# Redesigning a minibinder against an HTH marR-type protein

The target is an HTH marR-type domain-containing protein from Mycobacteriales.

Target sequence: MSEDHEPWQSPVHRDLVAELLRMSRRKGLLPPSVGLEKSAFAILWVLSDGRPRTLRQLTEELELEQSTVNRQVNAAIKHGYLERFEVEDSLSKLIRPTDAGREAFRRDGLLRAERLEQVFADLAPGSPEALLHELRAFNDAYERTQDRHGAGQRDSKSDQRFKRGMV

Starting binder: MPPSSFGRFLTELFRYLLRLTDEDDDGLTEEERRRKREAIRRVRKILAVFFFLDDDNLDAFLAV

The predicted pose of the binder on its target:
């Protein structure tokens, strides 16, 4: 009773893909009822370097639509986490955290870090080292493959420039 | 069960970020301010890997 798809879809390969997708689509560490909304935390994260931003700058850094970021900023202002202020040299208002926003960011960031600490504490002894070993082995192999293509690519770039110059 | 050294490192790294951003720049030389800004950028990049792993736009947070 073997299906046609089973010969080239081993359980190990299927499970590896599933775990990679699981990592890429993981829900946040904090439940929605605890801590800041994802959008508020993301905006406060951008502002955590101490530099206020215009709406356009936040939009560019978050890589979202401006209407989306505007709604997120307005919601965070309504919750008391952000404020707008004017600077003489700018037609656009700047956005910065309030004191409440900075405190909420501190609390939420510490909660996130502590939850990550719990995740790592639940792993078997040696698991961080084992994960590092396999990730390093993969990255090293990936870069060796790039280096072989880079060496051939350097020769190809030289040939390509010559051919391009003739065309 | 004691926490893993890496998990504790991440928690302490976030606390370090908070200290850097709370500290007044008054009295720092220009070189010290530059080093502080670089430290903040490096720390945020490390933390962003873990804080925004579940975000479709993780690359945006790594670039800041």

Nothing here is measured in a lab: all structures and outcomes are computed predictions.

## R8L/L18K/V64A

In the binder's first helix, L18 rests against target F105 and R106, while R8 grazes target E117. The binder's last residue, V64, brushes target E61.

The mutant is predicted to be strongly deleterious, and it cannot be placed reliably on the target. A charge at position 18 may suit neither the aromatic F105 nor the positive R106, but the three swaps cannot be judged separately.

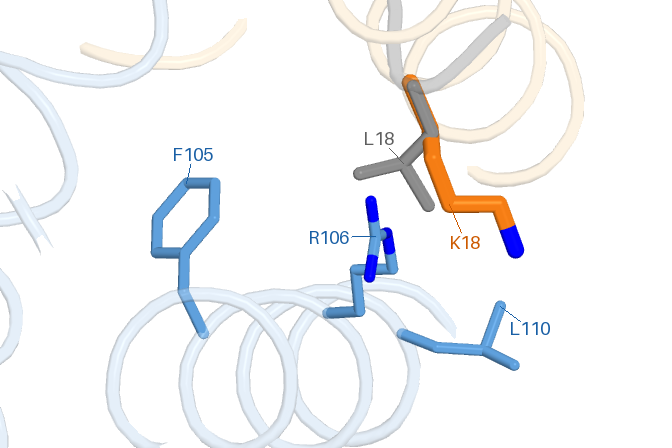
L18K beside target F105, R106 and L110, with the old side chain gray, the new one orange and target residues blue. In every panel, a dashed line is a polar contact in that particular model; a bond that most other predictions lack is treated as absent in the text.

## F61Y

Binder F61, in helix 3, lies against target A42, W45 and L62. Adding a hydroxyl to its ring is predicted to be neutral, so the starting binder remains the parent sequence.

Tyrosine keeps A42 and W45 but loses L62, and contacts with target F120 and G28 drop away elsewhere. Either aromatic ring seems to serve here.

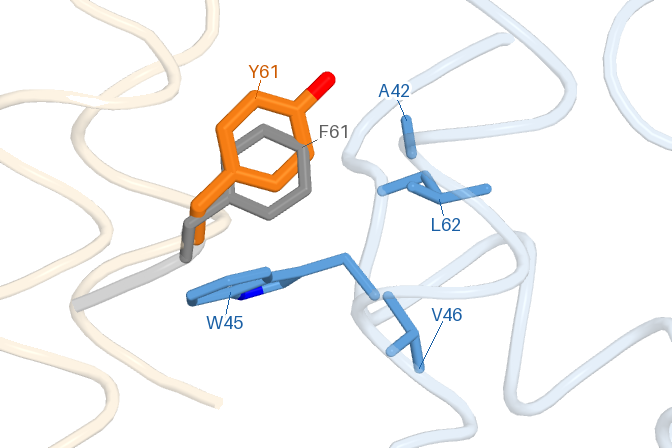
F61Y with target A42, W45, V46 and L62.

## R44K

R44, in binder helix 2, leans on target W45, hydrogen-bonds to the backbone of W45 and V46, and forms a salt bridge with D49. It also sits near the target's positive R53.

Predicted binding is stronger with lysine, and R44K enters the parent sequence. K44 keeps the W45 and V46 interactions, trades the salt bridge for a hydrogen bond to target S48, and no longer sits close to R53. The new bond and reduced repulsion may outweigh the lost ion pair.

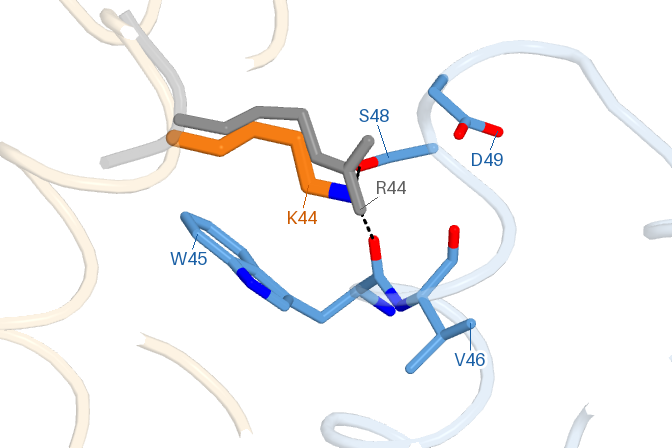
R44K with target W45, V46, S48 and D49.

## F61Y alongside K44

In the new parent sequence, F61 still meets target A42, W45 and L62. Tyrosine leaves predicted binding about the same and is not kept.

Y61 gains a backbone hydrogen bond with target W45, as does binder D54 with target K38. However, the L62 contact goes, and binder K44 loses its bond to target V46, so the changes may cancel.

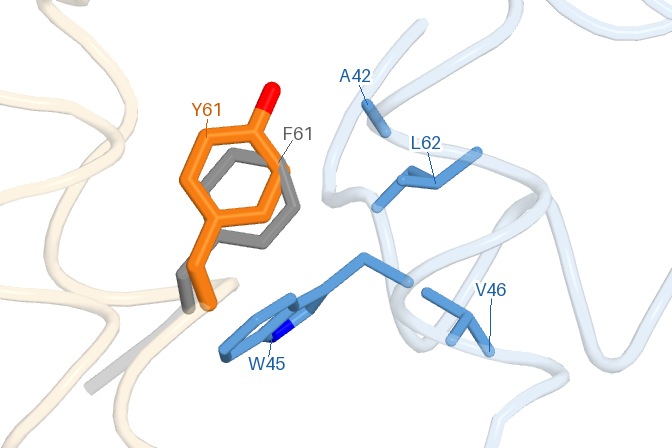
F61Y among target A42, W45, V46 and L62.

## L10I/L17F/L47Y

Binder L10 makes glancing contact with target A113, L116 and F120, and binder L17 with target W45 and S48. In helix 2, binder L47 sits against target W45.

The result is a predicted loss, and the swaps are dropped. Each new side chain finds target partners: I10 meets L116 and F120, F17 meets S48 and F105, and Y47 retains W45. Yet binder F14, L18 and F51 lose target R106, F105 and L116, respectively. The reshaped side chains may displace neighbors that already fit well.

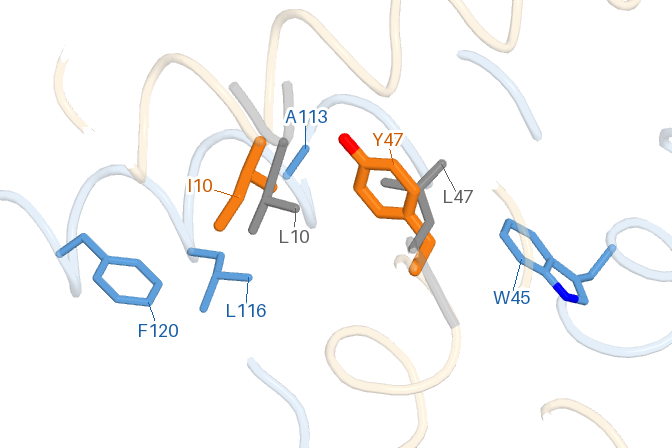
L10I and L47Y with target W45, A113, L116 and F120.

## E12R/R37Q/V64A

Binder R37, in helix 2, skims target R51, while E12 and V64 have no lasting partner in this parent sequence. Together the swaps are predicted to be neutral, and none is retained.

Q37 settles against R51 and hydrogen-bonds to the backbone of target D49, while A64 grazes target E61. Extra contacts do not guarantee a predicted gain.

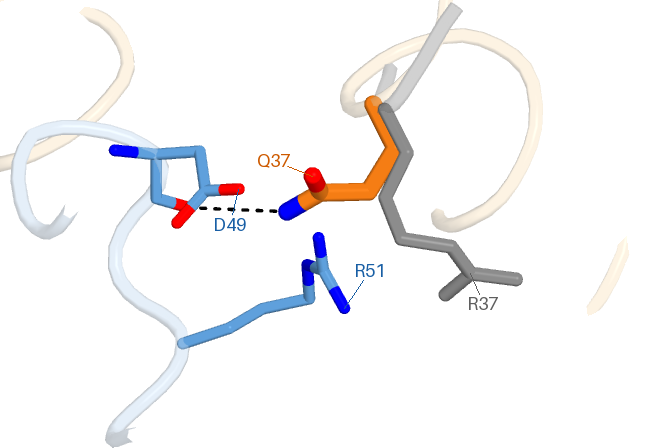
R37Q with target D49 and R51.

## P3G

P3, in the binder's opening loop, has no stable hold on the target. Predicted binding hardly moves, and proline stays. Glycine only brushes target F120 and P128, probably too lightly to matter.

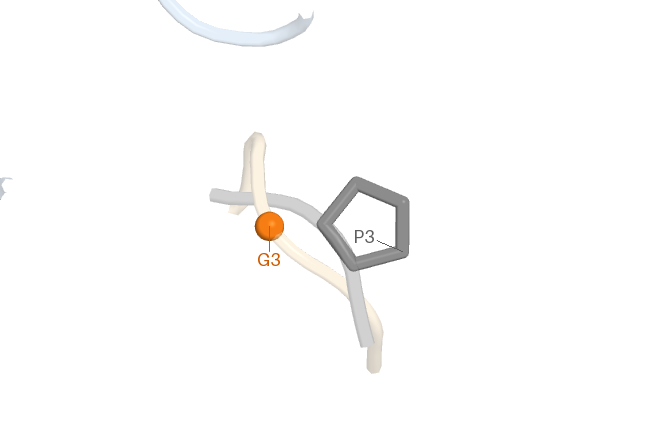
P3G, with no target residue near enough to draw.

## F51E

F51, in binder helix 2, nestles among target F41, W45, G109, R112, A113 and L116.

A large predicted loss follows, with no trustworthy bound arrangement, so F51 stays. The likely cause is twofold: glutamate removes the ring that fills a mostly nonpolar pocket, and its charge is costly to bury, even near R112.

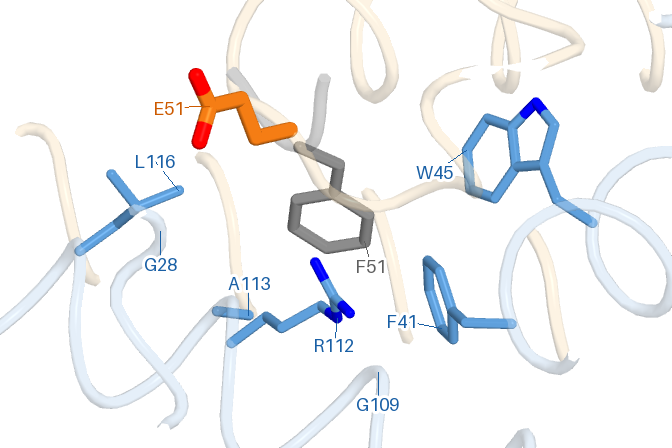
F51E laid onto the earlier design's pose, with target G28, F41, W45, G109, R112, A113 and L116.

## S4E/L28F/F61Y

Binder loop residues S4 and L28 lack persistent contacts, whereas F61 touches target A42, W45 and L62. This combination brings no clear predicted change and is set aside.

E4 and F28 remain unengaged. Y61 again bonds with target W45 while binder K44 loses target V46, apparently repeating the earlier even trade.

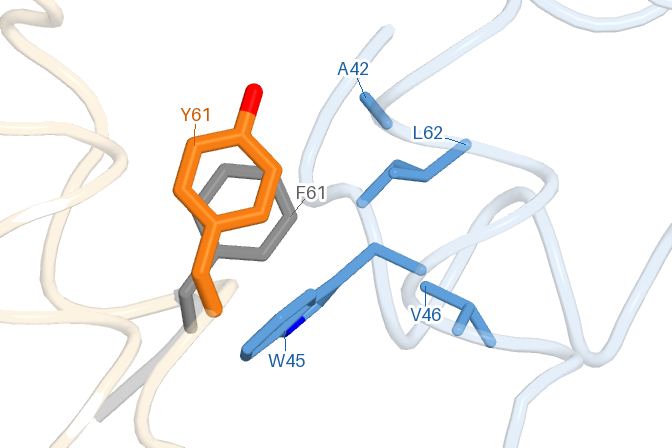
F61Y beside target A42, W45, V46 and L62.

## T21M/R41K/F61Y

T21 in binder helix 1 touches target D49, and R41 in helix 2 grazes target V167. Binder F61 has its usual target partners, A42, W45 and L62.

The mutant is predicted to be beneficial, and all three swaps join the parent sequence. M21 lies against target S48 and F105 and makes a backbone hydrogen bond with R102, which also gains a salt bridge to binder D22. K41 has no regular partner, and Y61 behaves as before. Since F61Y alone is neutral, methionine's longer nonpolar reach is a plausible explanation, though T21M is not isolated.

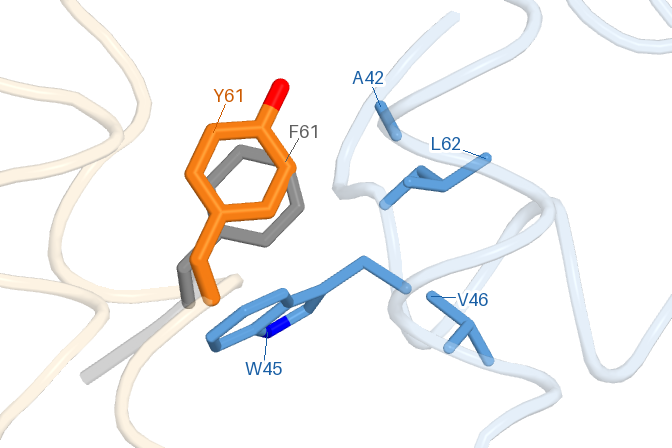
F61Y and target residues A42, W45, V46 and L62.

## D22E/I40T/K44Y

Binder D22 forms salt bridges with target R102 and R106. In helix 2, I40 rests on target D49, and K44 hydrogen-bonds to target W45 and S48.

Predicted binding is far weaker, and the parent sequence stands. No reliable complex emerges to explain why. A bulky tyrosine may fail to reproduce lysine's hydrogen bonds, but either accompanying swap could contribute.

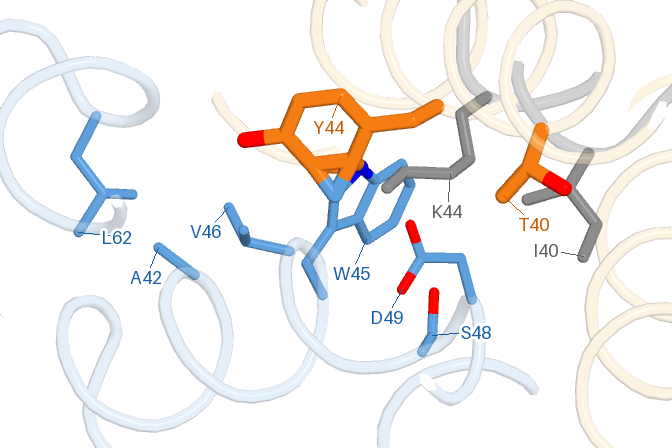
K44Y and I40T with target A42, W45, V46, S48, D49 and L62.

## S4E/K45R/L53M

Neither S4 nor K45 of the binder consistently reaches the target. L53, in the loop after helix 2, just meets target R26.

These swaps yield a predicted gain and are carried forward. M53 makes fuller contact with R26, while E4 and R45 stay free and binder M21 and D22 lose their bonds to target R102. Flexible methionine may fit well along the arginine side chain, although the credit belongs to the set.

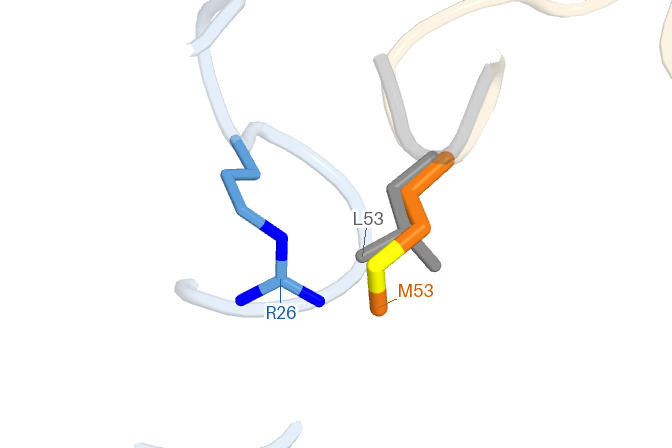
L53M with target R26.

## D56P

Binder D56 sits in the loop before helix 3, without a steady target partner. Proline is predicted to be beneficial and becomes part of the parent sequence.

P56 has no steady partner either, though binder L10 now rests on target L116. Local contacts do not explain the gain; proline may stiffen the loop in a useful shape.

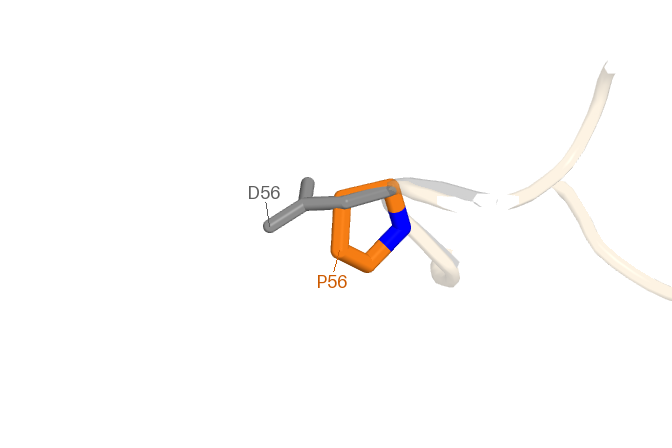
D56P, with no target residue close enough to show.

## P3G alongside E4

Binder P3, now next to E4, still makes no lasting target contact. The swap is predicted to be neutral and is not adopted. Glycine finds no partner, suggesting that this position contributes little.

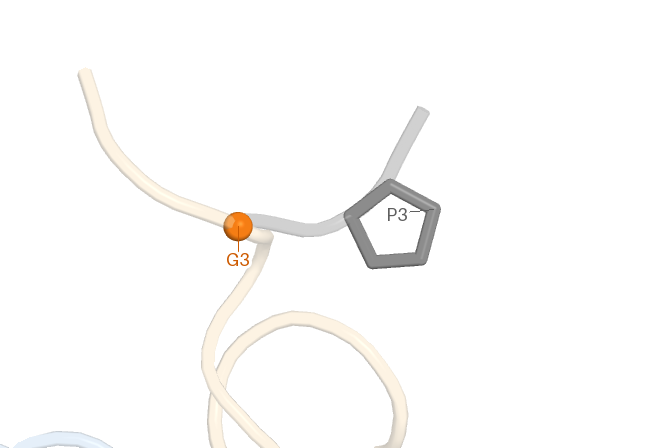
P3G with the old binder laid onto the new pose and no target residue within drawing range.

## R37Q

Binder R37 now lies against target R51, bringing like charges together. With glutamine, predicted binding is essentially unchanged, so arginine remains.

Q37 exchanges that contact for a hydrogen bond to the backbone of target D49. Lost packing may offset the more favorable polar chemistry.

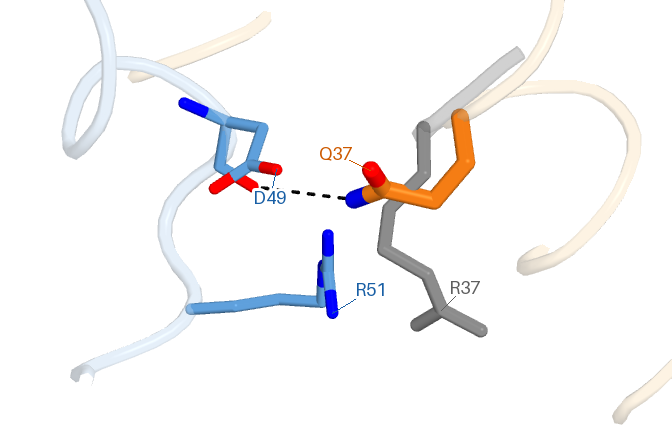
R37Q beside target D49 and R51.

## M21E

Binder M21 spans target S48 and F105. Glutamate here is predicted to be deleterious, and methionine is retained.

E21 keeps S48 but loses F105. Binder L18 shifts from target L110 to F105, and binder R37 leaves target R51. A carboxylate is probably a poorer neighbor than methionine for the aromatic ring of F105.

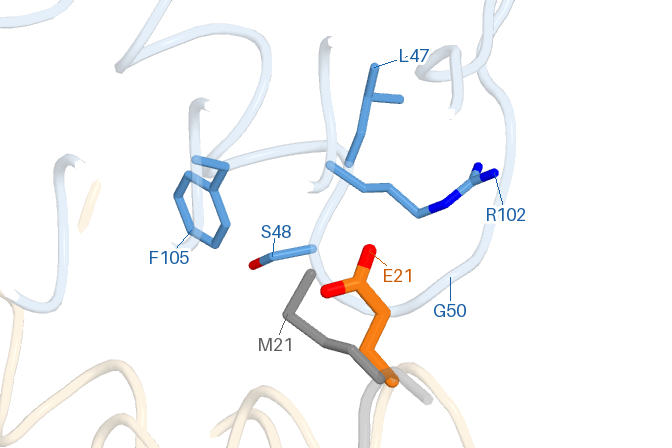
M21E with target L47, S48, G50, R102 and F105.

## What the target wants from a binder

The best design carries S4E/T21M/R41K/R44K/K45R/L53M/D56P/F61Y. Its predicted binding is far stronger than the starting binder's, and its interface is modelled with confidence.

Final binder: MPPESFGRFLTELFRYLLRLMDEDDDGLTEEERRRKREAIKRVKRILAVFFFMDDPNLDAYLAV

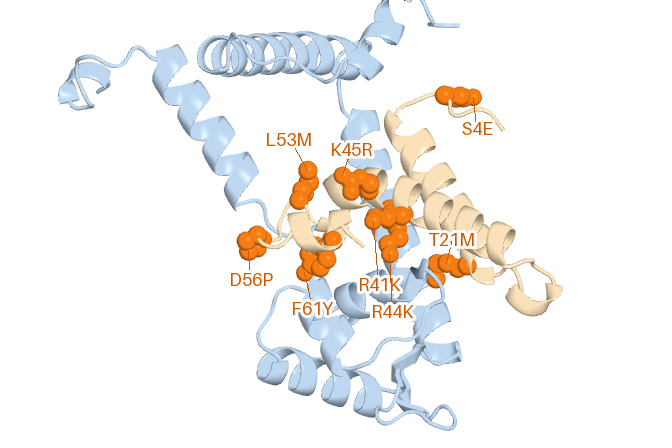
The final complex, with the target pale blue, the binder pale orange and side chains that differ from the start as orange spheres.

The predictions favor a nonpolar core, with an aromatic ring at binder position 51 among target F41, G109, R112, A113 and L116. Binder L47, A48 and F52 surround target W45, joined by phenylalanine or tyrosine at 61. Binder F14 and L18 cover target R106 and L110, and binder F6 and F50 cover target F120, though these contacts are not tested individually.

Around that core, they favor lysine over arginine at binder position 44, bonding to target W45 and S48, and methionine over glutamate at 21, beside target F105. Proline is favored at loop position 56. Methionine at 53, against target R26, has support only as part of a group.

The predictions argue against acidic side chains at 21 and 51. Less certainly, because the swaps come in groups, they disfavor charge at 18 and bulky rings at 17, 44 and 47. The swaps tried at 3 and 37 offer little predicted benefit, even when they add a contact.